Replacements in a minibinder against a jacalin-type lectin domain

The target is a jacalin-type lectin domain-containing protein from Tracheophyta.

Target sequence: MELIGKREGDPAIAAFLGNLGASDGGIPLPSRRAFPALKSRPACEYHNYEGLGVSLCFEESALEAVHVYNGTHGYSQFMGDLPHGLRIGMTGREIVELLGEPDGKAGGGRGGGPISIAYKERGLHINFLGSSWENSDSAIDSVTIHAPQPQTMAIEDH

Starting binder sequence: MSELKKEYLSVNQKVKDDDGNEVLVPVPGVVFRDGDVYVFRAPDPNDPSELIETEVTVKDGSIYDDNGDVLWER

Predicted complex (target, then binder):
């Protein structure tokens, strides 16, 4: 079910959370963090379900991103379904076999730190635990699901 | 919706672990085009009640911090 763009309180979001909580004894209350608009940047609010491994980011009451964690960042491991057949337990090798070559990357090289890849037209940004591009068996740290974007840099389009 | 003004990415940020050592963690966030500048916004991993808001440079499909280090590349 596509959740991005749904408004806060939408039954589809409630159903998603309910499915996650069904195996965990119910849906815990989220911690909420609201941030006001600043200049041209819109207000946003994070609903953090640490025990479900998920954080929902609403931008002016519309879901703009879903962040899922693999037992990282103080979250439990996300146990729900991910789009395109992606699973939280996959390695980098398995992801590339499933989804093909990514169209963006970060980390590892000059700046160091954990690596990440993106599938922008699929609306996925995947962070890994490892910092080496030579290690295709690195596990997922987290996944961000967002609206599909063009493979070109969207913020340069006018 | 060709007027999209933002790019989703994670930026590695320094956080202190339980022993006080600095480690890098990926922080999911958004780069906005805000007039003539580009700003990365994400919750501060060291203080979740605060945001990180950092001016960045966008050039040729890549994003750089204010020291010229690569934050994202195509």
């Amino acid at each position: 079910m596509e959740l991005i763009g749904k408004r806060e309180g939408d039954p589809a979001i409630a159903a998603f959370l309910g499915n996650l909580g069904a195996s965990d004894g119910g849906i815990p209350l989220p911690s909420r963090r609201a941030f006001p608009a600043l200049k041209s940047r819109p207000a946003c609010e994070y609903h953090n379900y640490e025990g479900l491994g998920v954080s929902l980011c609403f931008e002016e009451s519309a879901l703009e991103a879903v962040h899922v964690y693999n037992g990282t960042h103080g979250y439990s491991q996300f146990m729900g379904d991910l789009p395109h057949g992606l699973r939280i337990g996959m390695t980098g090798r398995e992801i590339v076999e499933l989804l093909g070559e990514p169209d963006g990357k970060a980390g590892g090289g000059r700046g160091g730190g954990p690596i990440s890849i993106a599938y922008k037209e699929r609306g996925l940004h995947i962070n890994f635990l490892g910092s080496s591009w030579e290690n295709s068996d690195s596990a997922i740290d987290s996944v961000t699901i967002h609206a599909p974007q063009p493979q070109t840099m969207a913020i340069e389009d006018h | 919706m060709s007027e999209l003004k933002k790019e989703y990415l994670s930026v590695n940020q320094k956080v202190k672990d339980d022993d006080g050592n600095e480690v890098l963690v990926p922080v999911p966030g958004v780069v906005f085009r805000d007039g003539d500048v580009y700003v990365f916004r994400a919750p501060d991993p060291n203080d979740p009640s605060e945001l990180i808001e950092t001016e960045v440079t966008v050039k040729d499909g890549s994003i750089y911090d204010d020291n010229g280090d690569v934050l994202w590349e195509r």

All structures and effects described here are computed predictions of the interface, and none has been measured.

The first candidate makes the replacement E7N in the binder's first strand, where E7 forms a salt bridge with target K120, lies against M153 and I155, and hydrogen-bonds to the A154 backbone. Predicted affinity falls sharply. The variant has no reliable placement on the target, so its contacts are unknown. A short, polar asparagine may cover this partly nonpolar patch poorly.

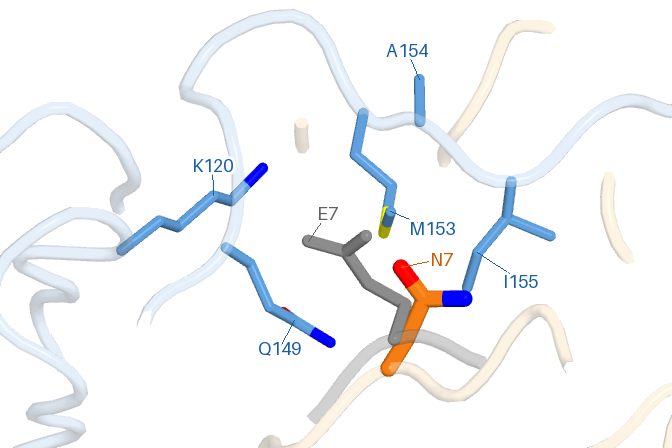
E7N near target K120, M153, A154 and I155, with the old side chain gray, the new one orange and target residues blue. Dashes in these pictures mark polar contacts in a single prediction; only those that persist from model to model count as bonds in the text.

The next candidate combines P26Y, R41V and W72D. Binder P26 rests against target H73, P114, N127 and D141. Binder R41 pairs with target E59, touches C44 and bonds to the P42 backbone, while W72 covers target G104, K105, A106, A118 and H125. Predicted binding is greatly reduced, and no dependable pose emerges. Crowding at 26, a lost charge at 41 and a lost aromatic surface at 72 could each contribute.

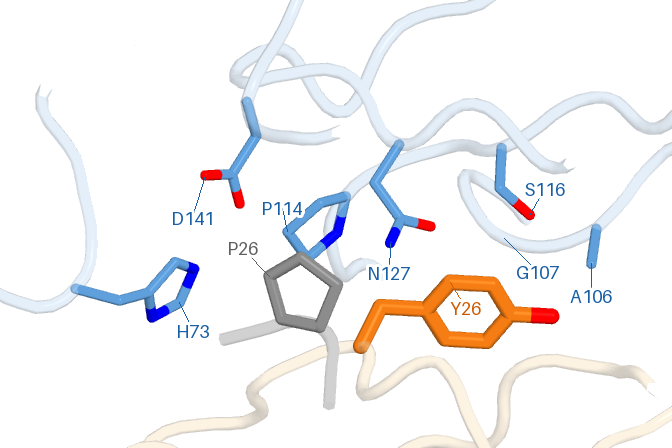
P26Y with target H73, P114, N127 and D141.

L9M changes a first-strand leucine that only grazes target H125. The replacement is predicted to diminish binding. Methionine brushes target H125 and I155, and the binder shifts, losing the bond from its N12 to the target P114 backbone and the salt bridge from its R41 to target E59. The longer side chain may disturb how the strand sits, though its own contacts explain little.

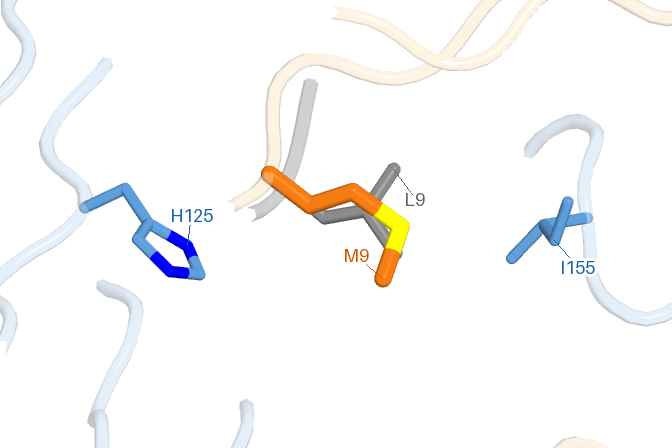
L9M beside target H125 and I155.

N12T and E53D are tried together. Binder N12 touches target G113 and bonds to the P114 backbone, and binder E53 forms a salt bridge with target R41. Predicted affinity is much lower, with no trustworthy pose to inspect. Aspartate may fall short of the arginine, or branched threonine may fit the target loop badly, but the effects cannot be separated.

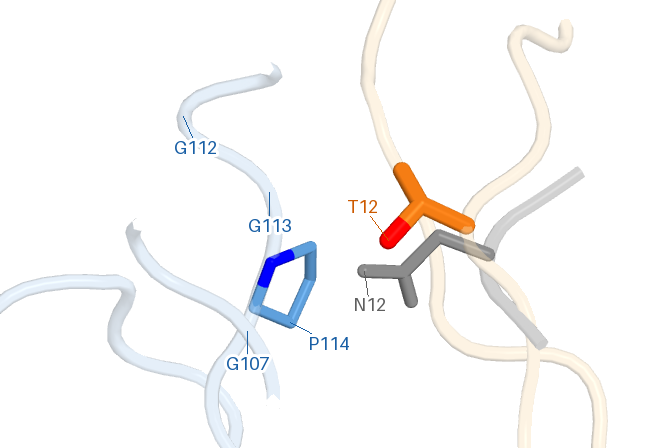
N12T by target G112, G113 and P114.

Another candidate pairs K6E with R41F. Binder K6 forms salt bridges with target E59 and E64, and binder R41 also pairs with E59, besides contacting P42 and C44. The combination is predicted to be severely damaging, and the binder's position becomes uncertain. The likely cause is electrostatic, since the positive charges facing an acidic patch are gone and a negative one is added.

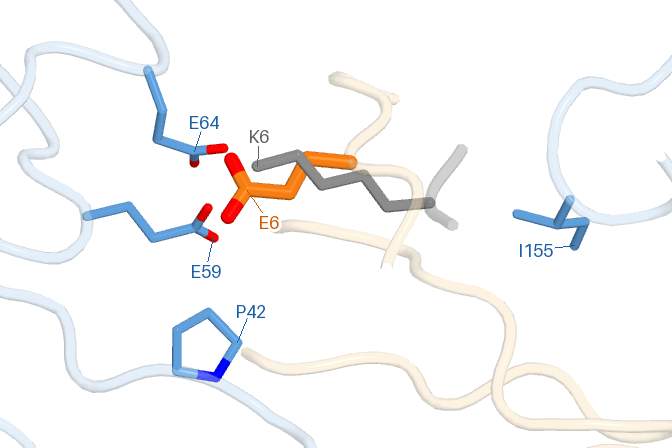
K6E near target E59 and E64, with the variant laid onto the earlier design's pose.

K6H revisits that lysine, this time with L24F, which replaces a second-strand leucine lying against target G113. Predicted affinity falls. H6 keeps the lysine's backbone bond to target Q149 but trades the salt bridges for a hydrogen bond and packing with target R41, which loses its pairing with binder D34. F24 only skims target G113 and P114. A short, mostly neutral histidine probably serves the acidic patch poorly, though L24F may share the cost.

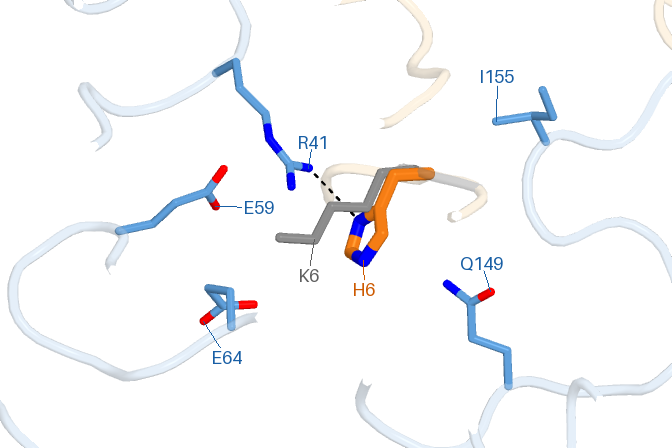
K6H among target R41, E59, E64 and Q149.

D34E lengthens a second-strand acid that hydrogen-bonds to the side chain and backbone of target S40 and pairs with target R41. Predicted binding is improved, and this candidate becomes the running best. E34 keeps those interactions, adds a bond to the target R41 backbone and nestles against both residues. Elsewhere, binder R33 gains a salt bridge with target D157. The extra methylene seems to let the same charge settle more closely into the loop.

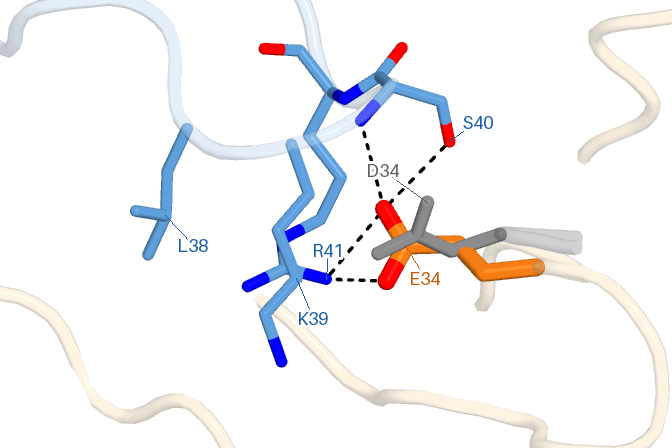
D34E at the target loop of L38, K39, S40 and R41.

On that background, Y8H is combined with W72F. Binder Y8 hydrogen-bonds to target E64 and touches H146 and Q149, while W72 now lies over target G104, K105, A118 and H125. Predicted affinity drops steeply. H8 retains E64 and H146, but the binder shifts, F72 touches only target A106, and binder K6 ends up near the like-charged target R41. Shrinking both rings in this setting may loosen the fit, and neither replacement can be blamed alone.

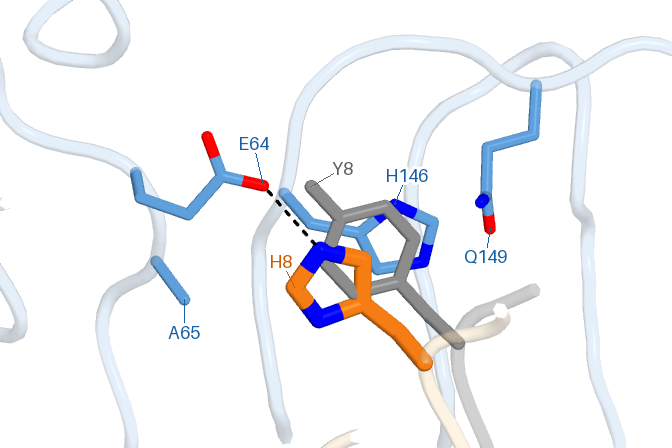
Y8H with target E64, A65, H146 and Q149.

The following candidate carries E7Q and R33I. Binder E7 pairs with target K120 and touches M153 and I155, and binder R33 pairs with target D157. Together they are predicted to diminish binding substantially. Q7 hydrogen-bonds to target E156 and the I155 backbone, and I33 leans on I155. These contacts apparently do not make up for the lost salt bridges and for packing lost at binder Y8, N12 and P26.

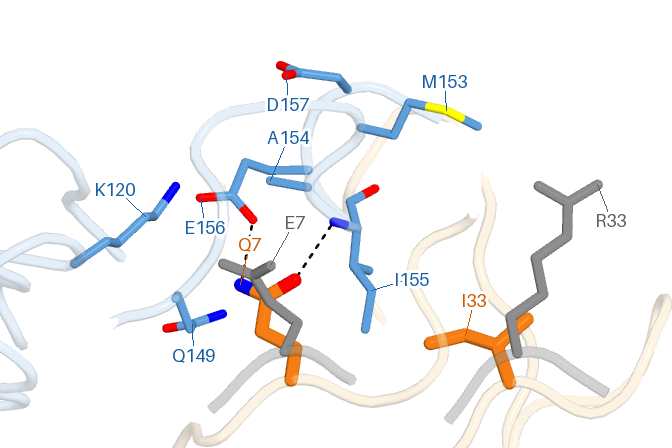
E7Q and R33I near target K120, M153, I155, E156 and D157.

K5W, E53S and E73D come as a set. Binder K5, in a loop, touches target A154 and I155, and E53 pairs with target R41. Binder E73 lies against target K105, joined to it backbone to backbone. Predicted binding is strongly reduced. W5 adds a bond to the target A154 backbone and S53 touches F35, while the binder shifts and D73 bonds to the backbone of target G107, R110 and G111. The displaced strand pairing and the missing charge at 53 are both plausible causes.

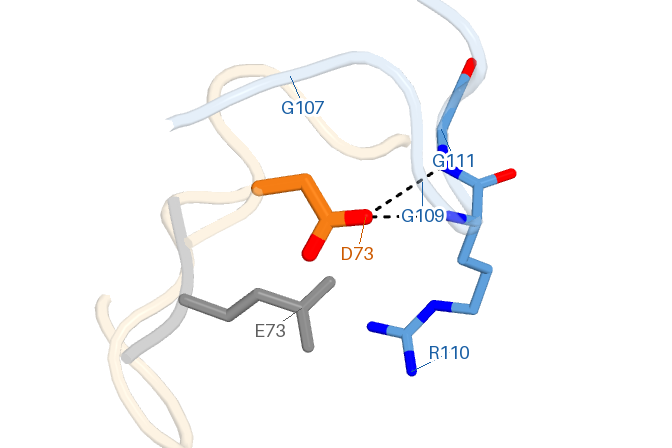
E73D near target G107, R110 and G111, with the old binder laid onto the new pose.

L51E puts an acid in place of a fourth-strand leucine that rests on target F35. Predicted affinity is lower. E51 still touches F35 and forms a salt bridge with target R41, but binder E34 loses its own salt bridge and packing with that arginine. The new acid probably competes for a partner that is already engaged, while offering F35 a less hydrophobic neighbor.

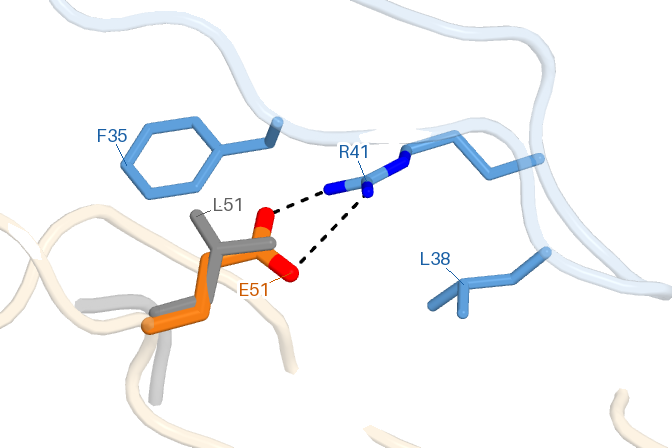
L51E with target F35, L38 and R41.

The next candidate brings together E7M, Y8H and S49D. Binder E7 contacts target K120, M153 and I155, Y8 contacts E64, H146 and Q149, and the loop residue S49 scarcely reaches target F35. Predicted affinity rises, and all three replacements enter the running best. M7 lies along target K120, H8 keeps E64 and H146 and bonds through its backbone to K120 and Q149, and D49 forms a salt bridge with target R33. That new charge pair may help, but no replacement is tested alone. The salt bridge at position 7 appears dispensable here, perhaps because methionine supplies nonpolar contact instead.

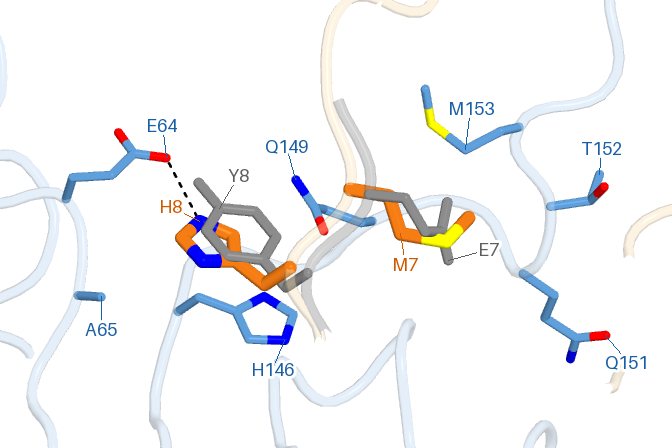
Y8H and E7M near target E64, H146, Q149 and M153.

L9I is then paired with W72F. Binder L9 makes only glancing contact with target K120 and H125, and W72 at this stage covers G104, K105, A106, K120 and H125. The pair is predicted to be advantageous and is carried forward. I9 remains at the edge of target H125, F72 sits against G104, A118 and H125, and binder S10 loses its backbone bond to H125. The contacts do not clearly explain the gain, although isoleucine generally suits a strand. Y8H and W72F, predicted to be damaging together earlier, now coexist, which suggests that their effect depends on the other replacements present.

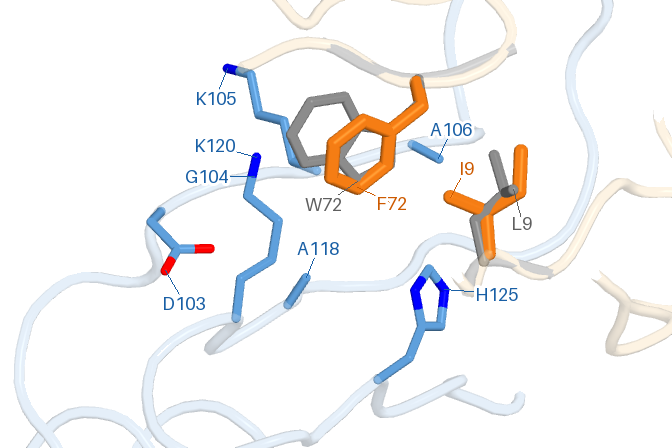
W72F and L9I with target G104, K105, A106, A118, K120 and H125.

F32Y adds a hydroxyl to a second-strand ring that lies against target R41 and P42. Predicted binding is essentially unchanged, and the running best keeps F32. Tyrosine preserves the packing and hydrogen-bonds to target E59. The bond may only repay the cost of taking those polar groups out of water.

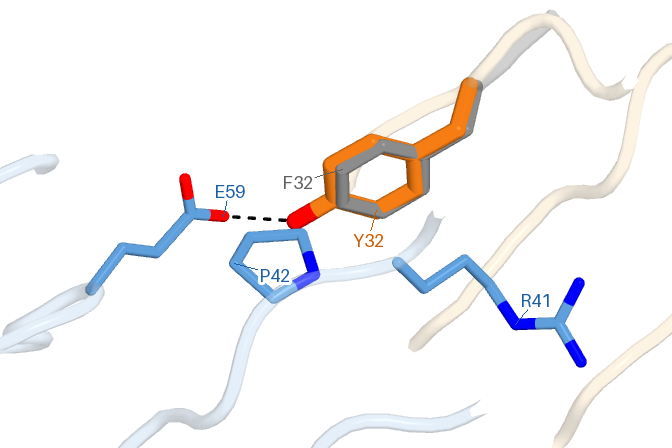
F32Y beside target R41, P42 and E59.

N12L replaces the binder asparagine that touches target G113 and bonds to the P114 backbone. It is predicted to be tolerated, without a gain, and is not kept. Leucine gives up the bond and rests against G113 and P114, while binder P26 loses contact with target H73 and P114. Nonpolar contact seems able to stand in for the hydrogen bond here.

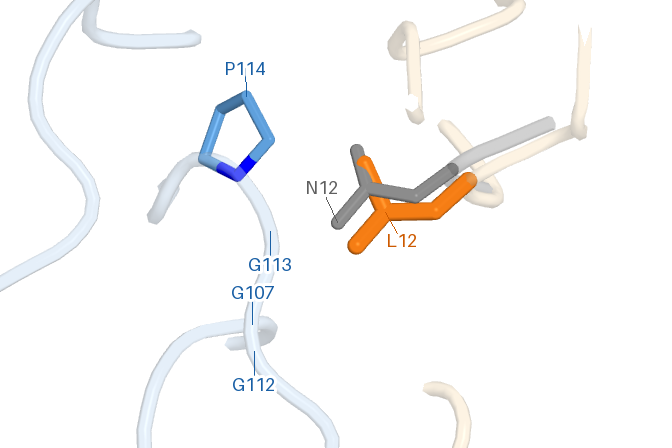
N12L by target G112, G113 and P114.

E73F changes the seventh-strand glutamate that lies against target K105 and pairs with its backbone. Predicted affinity falls, leaving the running best as it is. F73 keeps the backbone bond but loses the side-chain contact, and farther away binder E34 loses its bonds to the backbone of target S40 and R41. A flexible acid probably suits the lysine better than a rigid ring, though the distant losses have no obvious cause.

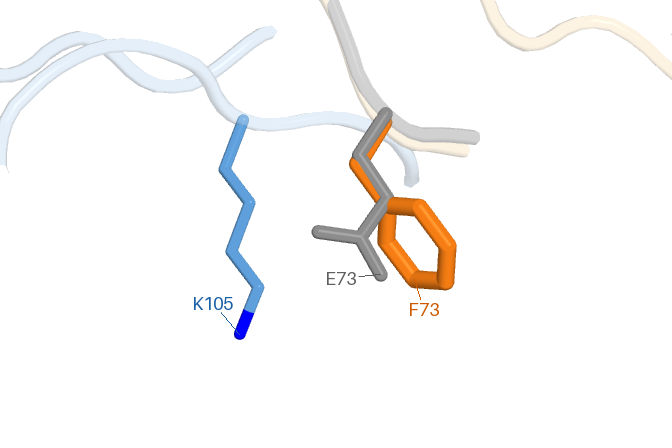
E73F next to target K105.

The best design overall is the one completed by L9I and W72F. It carries E7M, Y8H, L9I, D34E, S49D and W72F, has a confidently modelled interface, and has much higher predicted affinity than the start.

Final binder sequence: MSELKKMHISVNQKVKDDDGNEVLVPVPGVVFREGDVYVFRAPDPNDPDELIETEVTVKDGSIYDDNGDVLFER

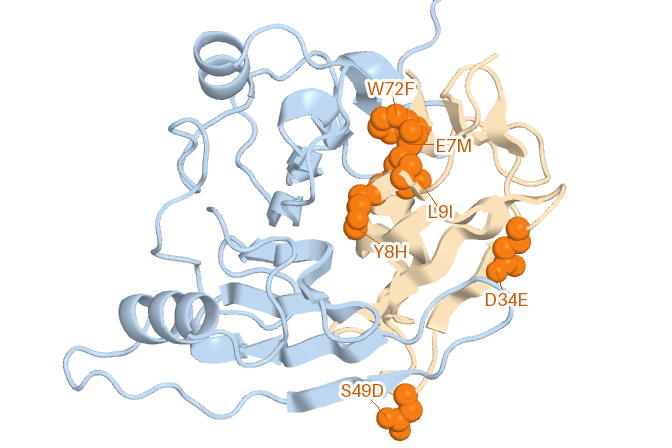
The final complex, with the target pale blue, the binder pale orange and side chains that differ from the start as orange spheres.

The predictions favor a binder that matches this target's charged patches. Target E59 and E64 are met by long basic side chains at binder 6 and 41, with a hydrogen-bonding ring at 8. The target's S40 and R41 loop is best served by glutamate at binder 34, the clearest gain from a single replacement, supported by glutamate at 53 and an aromatic ring at 32. Aspartate at binder 49 reaches target R33, and glutamate at 73 suits target K105. The favored nonpolar contacts are methionine at binder 7 along target K120, proline at 26 by P114, leucine at 51 on F35, and an aromatic ring at 72 over G104, A118 and H125. Binder position 12 accepts asparagine or leucine.

The predictions argue against asparagine at binder 7, methionine at 9, an extra acid at 51 and phenylalanine at 73. Removing the basic residues at 6 and 41 or shortening the acid at 53 also looks risky, although that evidence comes only from combined replacements. A new hydrogen bond or salt bridge does not by itself raise predicted affinity, and it is most promising when the existing contacts and pose survive.